Scientist: The target is a 3D domain-containing protein from Bacillales, possibly just one domain of it.

Target sequence: NVSKEVTVTATAYSKEEPGMGHMTASGIDLNDNPRVIAVDPSVIPLGSRVYVEGYGEAIAADTGGAIKGNKIDVHLNSAQECYNWGVKQVKVQILD

Starting antibody Fv: VH: QVQLVQSGAEVKKPGASVKVSCKAFGYTFTRYVIHWVRQAPGQGLEWVGWIDPYDGDTNYAQKFQGRVTMTRDTSISTAYMELSRLRSDDTAVYYCARPRPHPDALDIWGQGTMVTVSS VL: DIQMTQSPSSVSASVGDRVTIACRASESVLNALNWYQQRPGKAPQLLIYAASNLHSGVPSRFSGSGSGTDFTLTINSLQPEDFATYYCQQGFGDPRTFGGGTKLEIK

Predicted starting complex, target first:
């Protein structure tokens, strides 16, 4: 069930980009589970299951140096996919 | 190459204010928040807050709420932290720091600014 | 607020020794635990992020382990440059909080 809904600005990142690692702040390895978003934990708690408009189900597993407030960064498997995602406003539903 | 350069040491009297600057080099200033962390002489690290240079949004530790103001000037890639109504226990080195892109651990630190509050 | 407790507060050791430093969070921070090194008169420097991942340029003699509430920094075969103060810090939530520090001194 949806416990909360927020509208956020969503960008994308990839473990395949130069200088990126594969380990998230919560300990999820992007090589094992790539369906991850980076969040501001004060808005979306780390560990939350979420549904992200245009992205699908994910775990709020990571943090980012630019990801504060109503912003998220969705993980995609390549730089090209990240480019195609762009920057957009999406609804995020926090599940149970 | 990526670095944060802070303003020089300050000596202030109790009740005054201080404004410390932190100029960013070698990266896109608006793409990363800036954290402020202080360290009293011989003591540990204490988080003061952060500012997002993109929109000016801030989050302050409760202890500083009402006394600290963080601002930025994007035209010169500079963040500021102003602390008002200074007390002797505000004597500390004040650091600015920039996090990693993912996950956000503090990977670039300024050199620190000593603020001494004494009568 | 999440309190971070480090132990010991200080340790004396010799070049070549193995040292472990513990950090405990008052509630789970998952793997969002970072370690910093601070040499006298210098700013802190990131050593380890997300509990166990070495920051770029950090020698392999440093390692981190743990998850949830209990974390350990290990330094194998101490070198002269390792005598410094070490801080843990949770990146789980605001306010960001640091451990009280562990001062590593030459014996």

Where does the antibody sit?

Colleague: Mostly on target loops E17 to G27 and D62 to K68, plus L46 and strand residues including Y13 and D73. Everything said here about binding, structures and outcomes alike, is computed rather than measured. H: and L: mark the antibody's heavy and light chains, unprefixed residues are the target's, and numbering is sequential along each chain.

Scientist: With the start as our baseline, what does L:N53S/L:G91D/L:D94Y do?

Colleague: It is predicted to be neutral, so the baseline stays. In CDR-L2, serine only grazes M23, where asparagine packed. In CDR-L3, L:D91 brushes T63 as glycine did, and L:Y94 adds only glancing contacts.

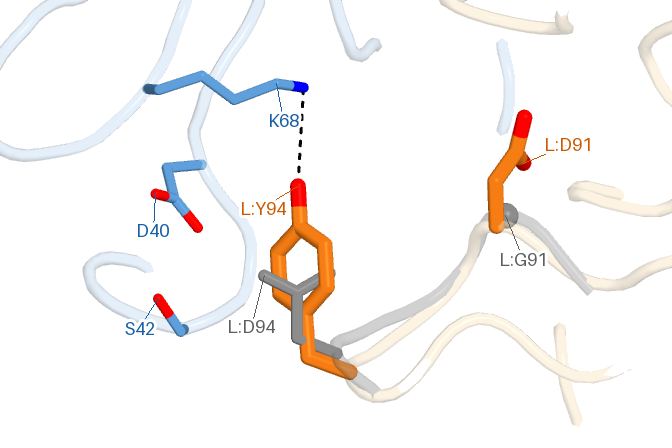
L:D94Y and L:G91D near target D40, S42 and K68, with old side chains gray, new ones orange and target residues blue. Each close-up shows one of several predicted models, with close polar atoms joined by dashes; only those that persist from model to model count as bonds in the text.

Scientist: And H:P103Y/L:F92M?

Colleague: Predicted affinity falls sharply. The CDR-H3 proline rested on A25 and the CDR-L3 phenylalanine on L46. The variant cannot be placed reliably; lost loop rigidity or lost aromatic packing could be responsible.

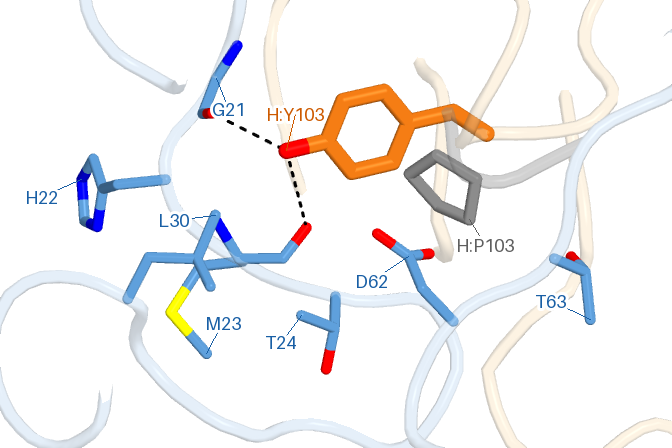
H:P103Y with target G21 to T24, D62 and T63.

Scientist: What about L:R96L?

Colleague: It ranks better and becomes the baseline. This CDR-L3 arginine held a positive charge near K68, while leucine makes no lasting contact. The gain probably comes from removing repulsion.

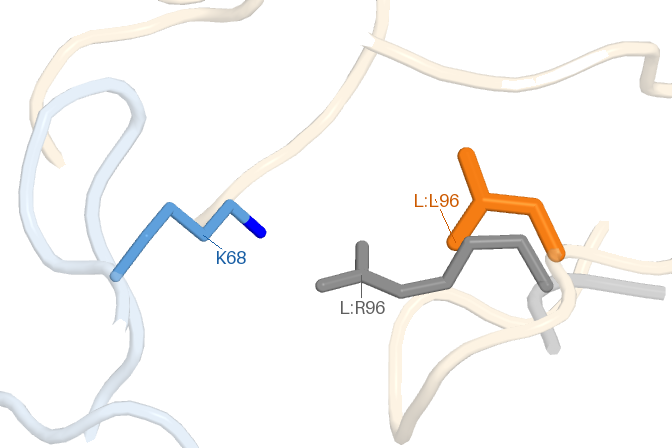
L:R96L with target K68.

Scientist: How does L:D94Y fare alone?

Colleague: It is computed to be strongly unfavorable. Aspartate had no stable contact and tyrosine hydrogen-bonds to K68, so the contacts don't explain the loss.

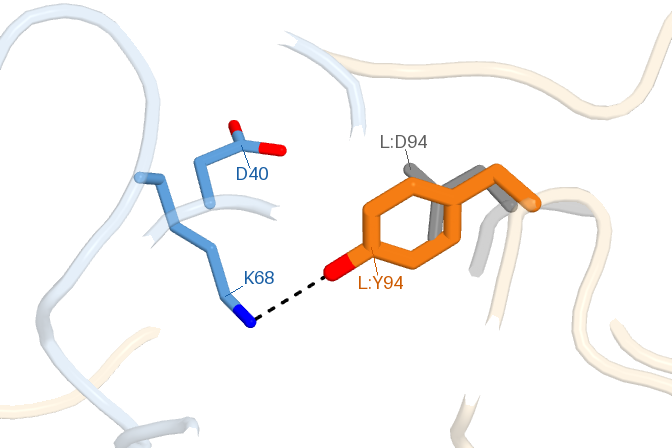
L:D94Y with target D40 and K68.

Scientist: What comes of H:Y32R/H:R100S/L:L30I?

Colleague: It ranks far worse. In CDR-H1, H:R32 and H:R31 gain salt bridges to E17, but H:S100 and H:V33 lose backbone hydrogen bonds to G65. In CDR-L1, isoleucine keeps leucine's contact with S26 but loses L46. These losses may outweigh the new charge pairs.

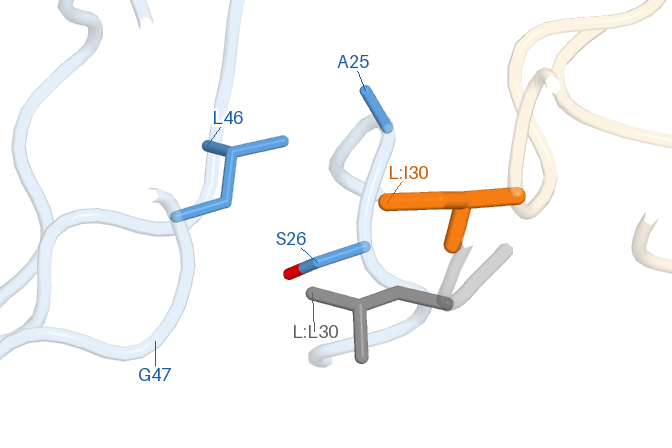
L:L30I with target A25, S26, L46 and G47.

Scientist: And the round with H:R31M/H:W50M/H:D104E?

Colleague: It is far inferior by the score, with no dependable pose. H:R31 only skimmed A66, but H:W50 in CDR-H2 lay against K68, and H:D104 in CDR-H3 paired with that lysine while fitting against T63 and G64. Glutamate keeps the charge but may be too long, though no swap is isolated.

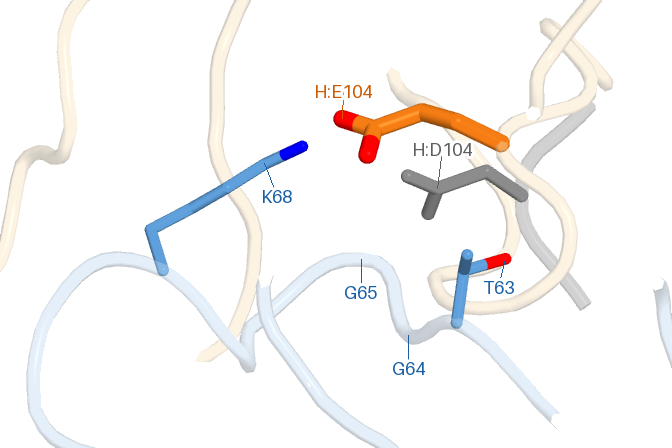
H:D104E laid onto the earlier pose, with target T63 to G65 and K68.

Scientist: What does L:A50H do?

Colleague: Predicted affinity falls steeply. This CDR-L2 alanine lightly touched T24, and with histidine the antibody's placement becomes uncertain. There may be no room for a ring.

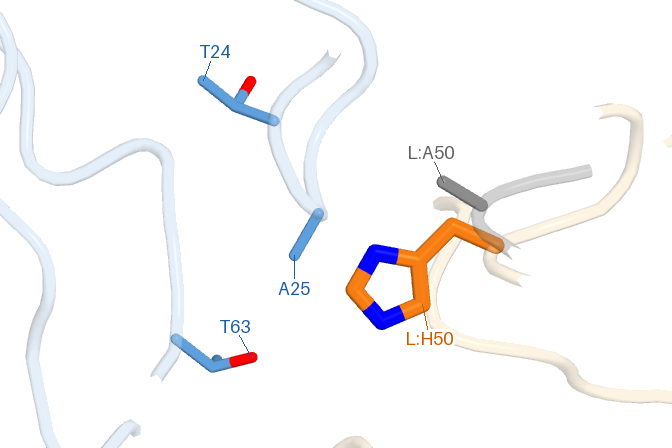
L:A50H with target T24, A25 and T63.

Scientist: How about H:P99H/H:H102Y/H:D104N?

Colleague: That CDR-H3 set is predicted to be highly deleterious, and no clear pose emerges. H:P99 sat against G65, while H:H102 met Y13 and G64 and hydrogen-bonded to D73. Larger rings may disturb that fit, and asparagine lacks the charge that paired with K68.

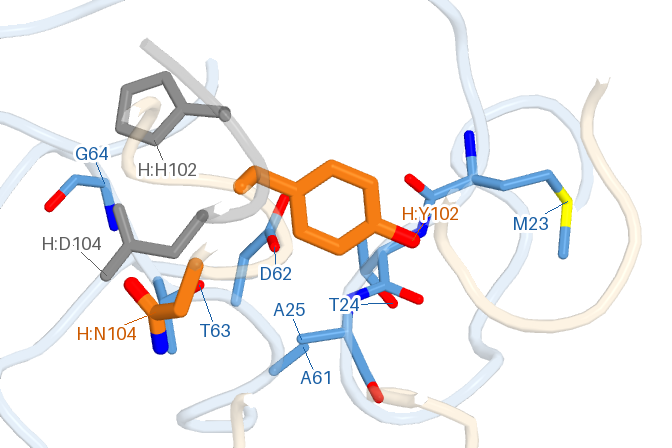
H:H102Y and H:D104N laid onto the earlier pose, with target M23 to A25 and A61 to G64.

Scientist: And H:P99A/L:A32V/L:D94Y?

Colleague: Predicted affinity rises, and all three swaps join the baseline. L:V32 in CDR-L1 still packs against A25, without alanine's backbone hydrogen bond. H:A99 gives up proline's contact with G65, and L:Y94 has no steady partner. Elsewhere, H:V33 and H:R100 lose their backbone bonds to G65, H:V33 moves from K68 onto G65 and A66, and H:Y32 hydrogen-bonds to the P18 backbone. This resettling may explain the gain, but no single swap can be credited.

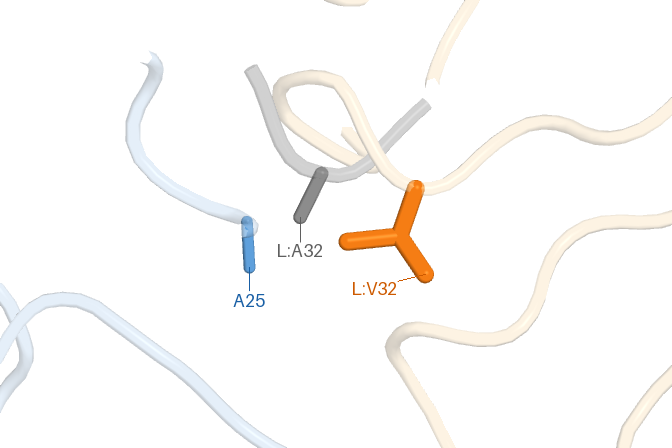
L:A32V with target A25.

Scientist: What happens with H:D57S/H:T58R/L:Y49V?

Colleague: It ranks much worse and has no trustworthy pose. In the baseline, CDR-H2 holds K68 through a salt bridge from H:D57 and a backbone hydrogen bond from H:T58, while framework L:Y49 covers G21. Removing an acid and adding arginine beside a lysine plausibly hurts.

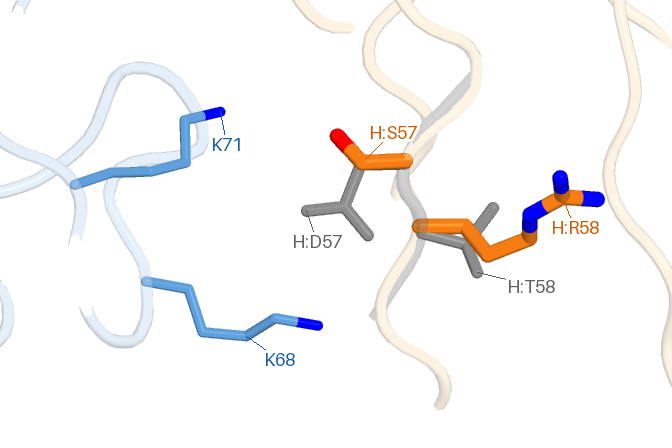
H:D57S and H:T58R laid onto the earlier pose, with target K68 and K71.

Scientist: And H:R100H/L:N31T?

Colleague: The pair is computed to be very unfavorable. H:R100 hydrogen-bonded to the G19 backbone, and L:N31 bonded backbone to backbone with A25. Histidine may lack the reach, or branched threonine may distort CDR-L1, but the pose is too uncertain to tell.

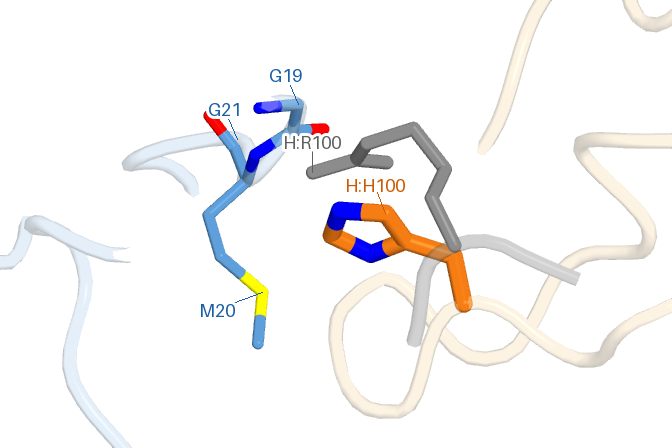
H:R100H with target G19, M20 and G21.

Scientist: What about H:D52L/L:N31Y?

Colleague: It is superior by the score and becomes the baseline. H:L52 in CDR-H2 stays against A66 but gives up aspartate's salt bridge to K71. L:Y31 keeps the backbone bond to A25 and adds packing across A25, S26 and G27. Such small residues probably offer a good bed for a ring, although the swaps aren't separated.

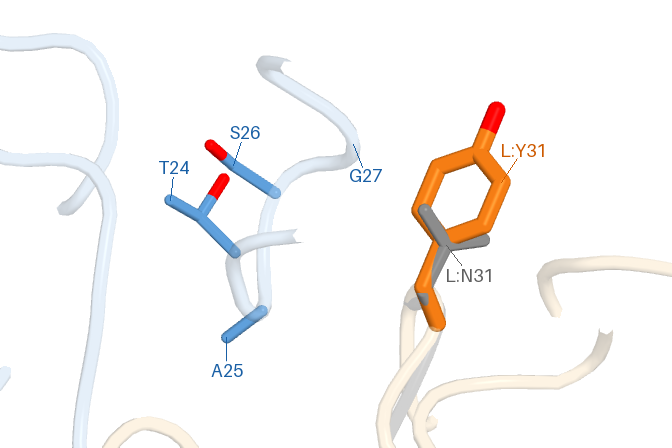
L:N31Y with target T24 to G27.

Scientist: How does L:V32F/L:Y49L fare?

Colleague: Predicted affinity falls a long way, leaving no reliable pose. Phenylalanine may crowd A25 where valine fitted, and leucine may cover G21 less well than a flat tyrosine.

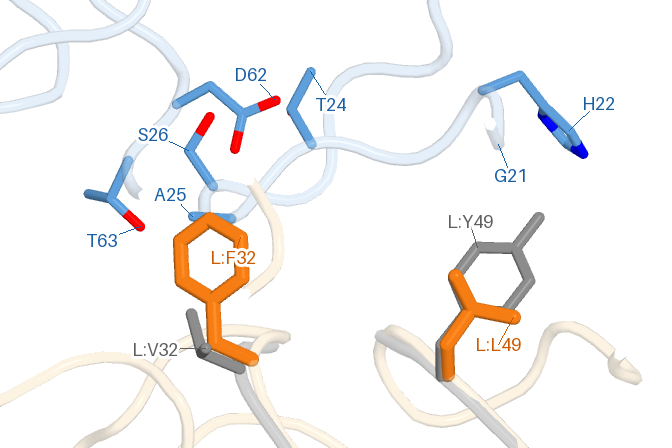
L:V32F and L:Y49L laid onto the earlier pose, with target G21, A25 and T63 among the residues drawn.

Scientist: And L:Y31N/L:V32I/L:Y49S?

Colleague: That round ranks far worse. Asparagine merely grazes the loop that tyrosine covered, isoleucine reaches T63 as well as A25, and serine trades G21 packing for a hydrogen bond to the G19 backbone. The pose shifts, and new salt bridges to E17 and K71 apparently fail to offset lost packing, including on M20, G65 and A66.

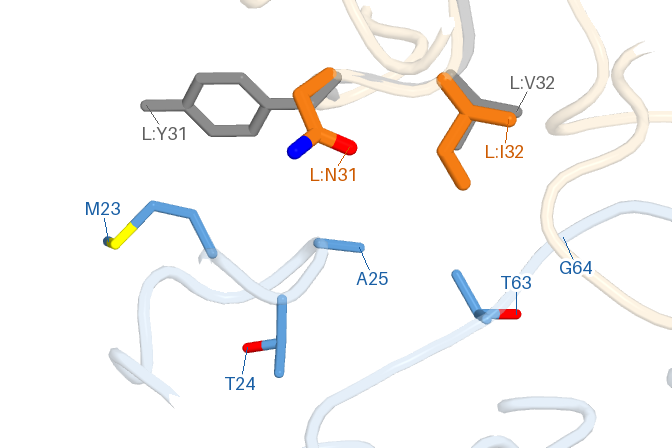
L:Y31N and L:V32I with target M23 to A25, T63 and G64, the old binder laid onto the new pose.

Scientist: What does L:V32M do alone?

Colleague: It is predicted to be strongly deleterious. Methionine adds L46 and T63 to valine's A25 contact, but H:P103 stops packing against T24, and L:Y31 against A25. The longer side chain seems to displace its neighbors.

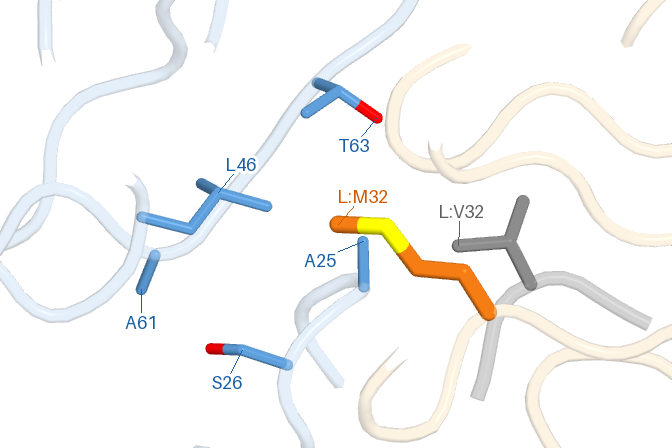
L:V32M with target A25, S26, L46, A61 and T63.

Scientist: And H:Y32T?

Colleague: It ranks about the same, so the baseline keeps tyrosine. Threonine loses the hydrogen bond to the P18 backbone, which suggests that bond contributes little.

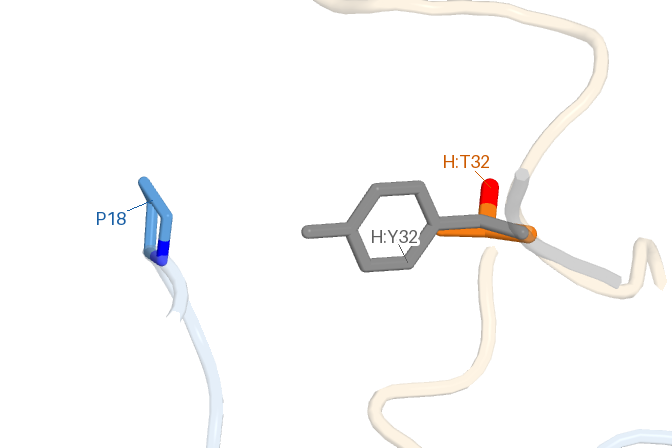
H:Y32T with target P18.

Scientist: Which design is best overall?

Colleague: The one carrying H:D52L/H:P99A/L:N31Y/L:A32V/L:D94Y/L:R96L. It ranks far better than the start, with a confidently predicted interface.

Its sequence: VH: QVQLVQSGAEVKKPGASVKVSCKAFGYTFTRYVIHWVRQAPGQGLEWVGWILPYDGDTNYAQKFQGRVTMTRDTSISTAYMELSRLRSDDTAVYYCARARPHPDALDIWGQGTMVTVSS VL: DIQMTQSPSSVSASVGDRVTIACRASESVLYVLNWYQQRPGKAPQLLIYAASNLHSGVPSRFSGSGSGTDFTLTINSLQPEDFATYYCQQGFGYPLTFGGGTKLEIK

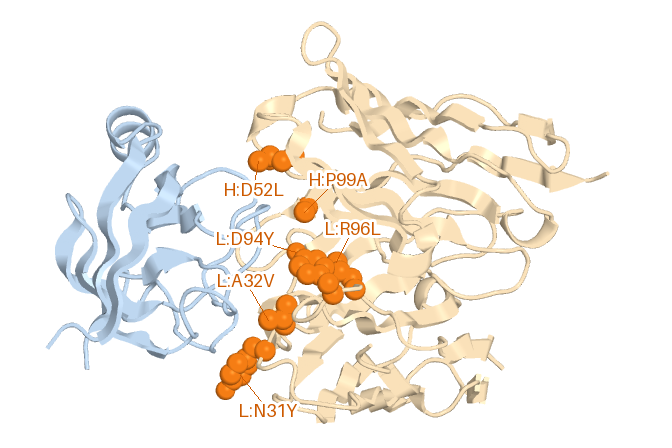
The whole final complex, target pale blue and binder pale orange, with side chains that differ from the start as orange spheres.

Scientist: So what does this target want from a binder?

Colleague: The predictions favor a close fit to both main loops. In CDR-H3, that means keeping H:H102 against Y13 and D73, the short acid H:D104 at G64 and G65, H:P103 on T24 and A25, and H:R100 and H:P101 on M20, though support comes from contacts and combined swaps. In the light chain, they favor aromatic L:Y31 over A25 to G27, compact L:V32 on A25, L:Y49 on G21, and hydrophobic L:L30 and L:F92 on target L46. Nonpolar H:V33, H:W50 and H:L52 surround A66.

They disfavor positive charge near K68, histidine in place of the small L:A50, and the larger replacements tried for L:V32. L:D94Y depends on its surroundings, so it is not safe to transfer alone. Added contacts are best avoided when they displace packing already in place.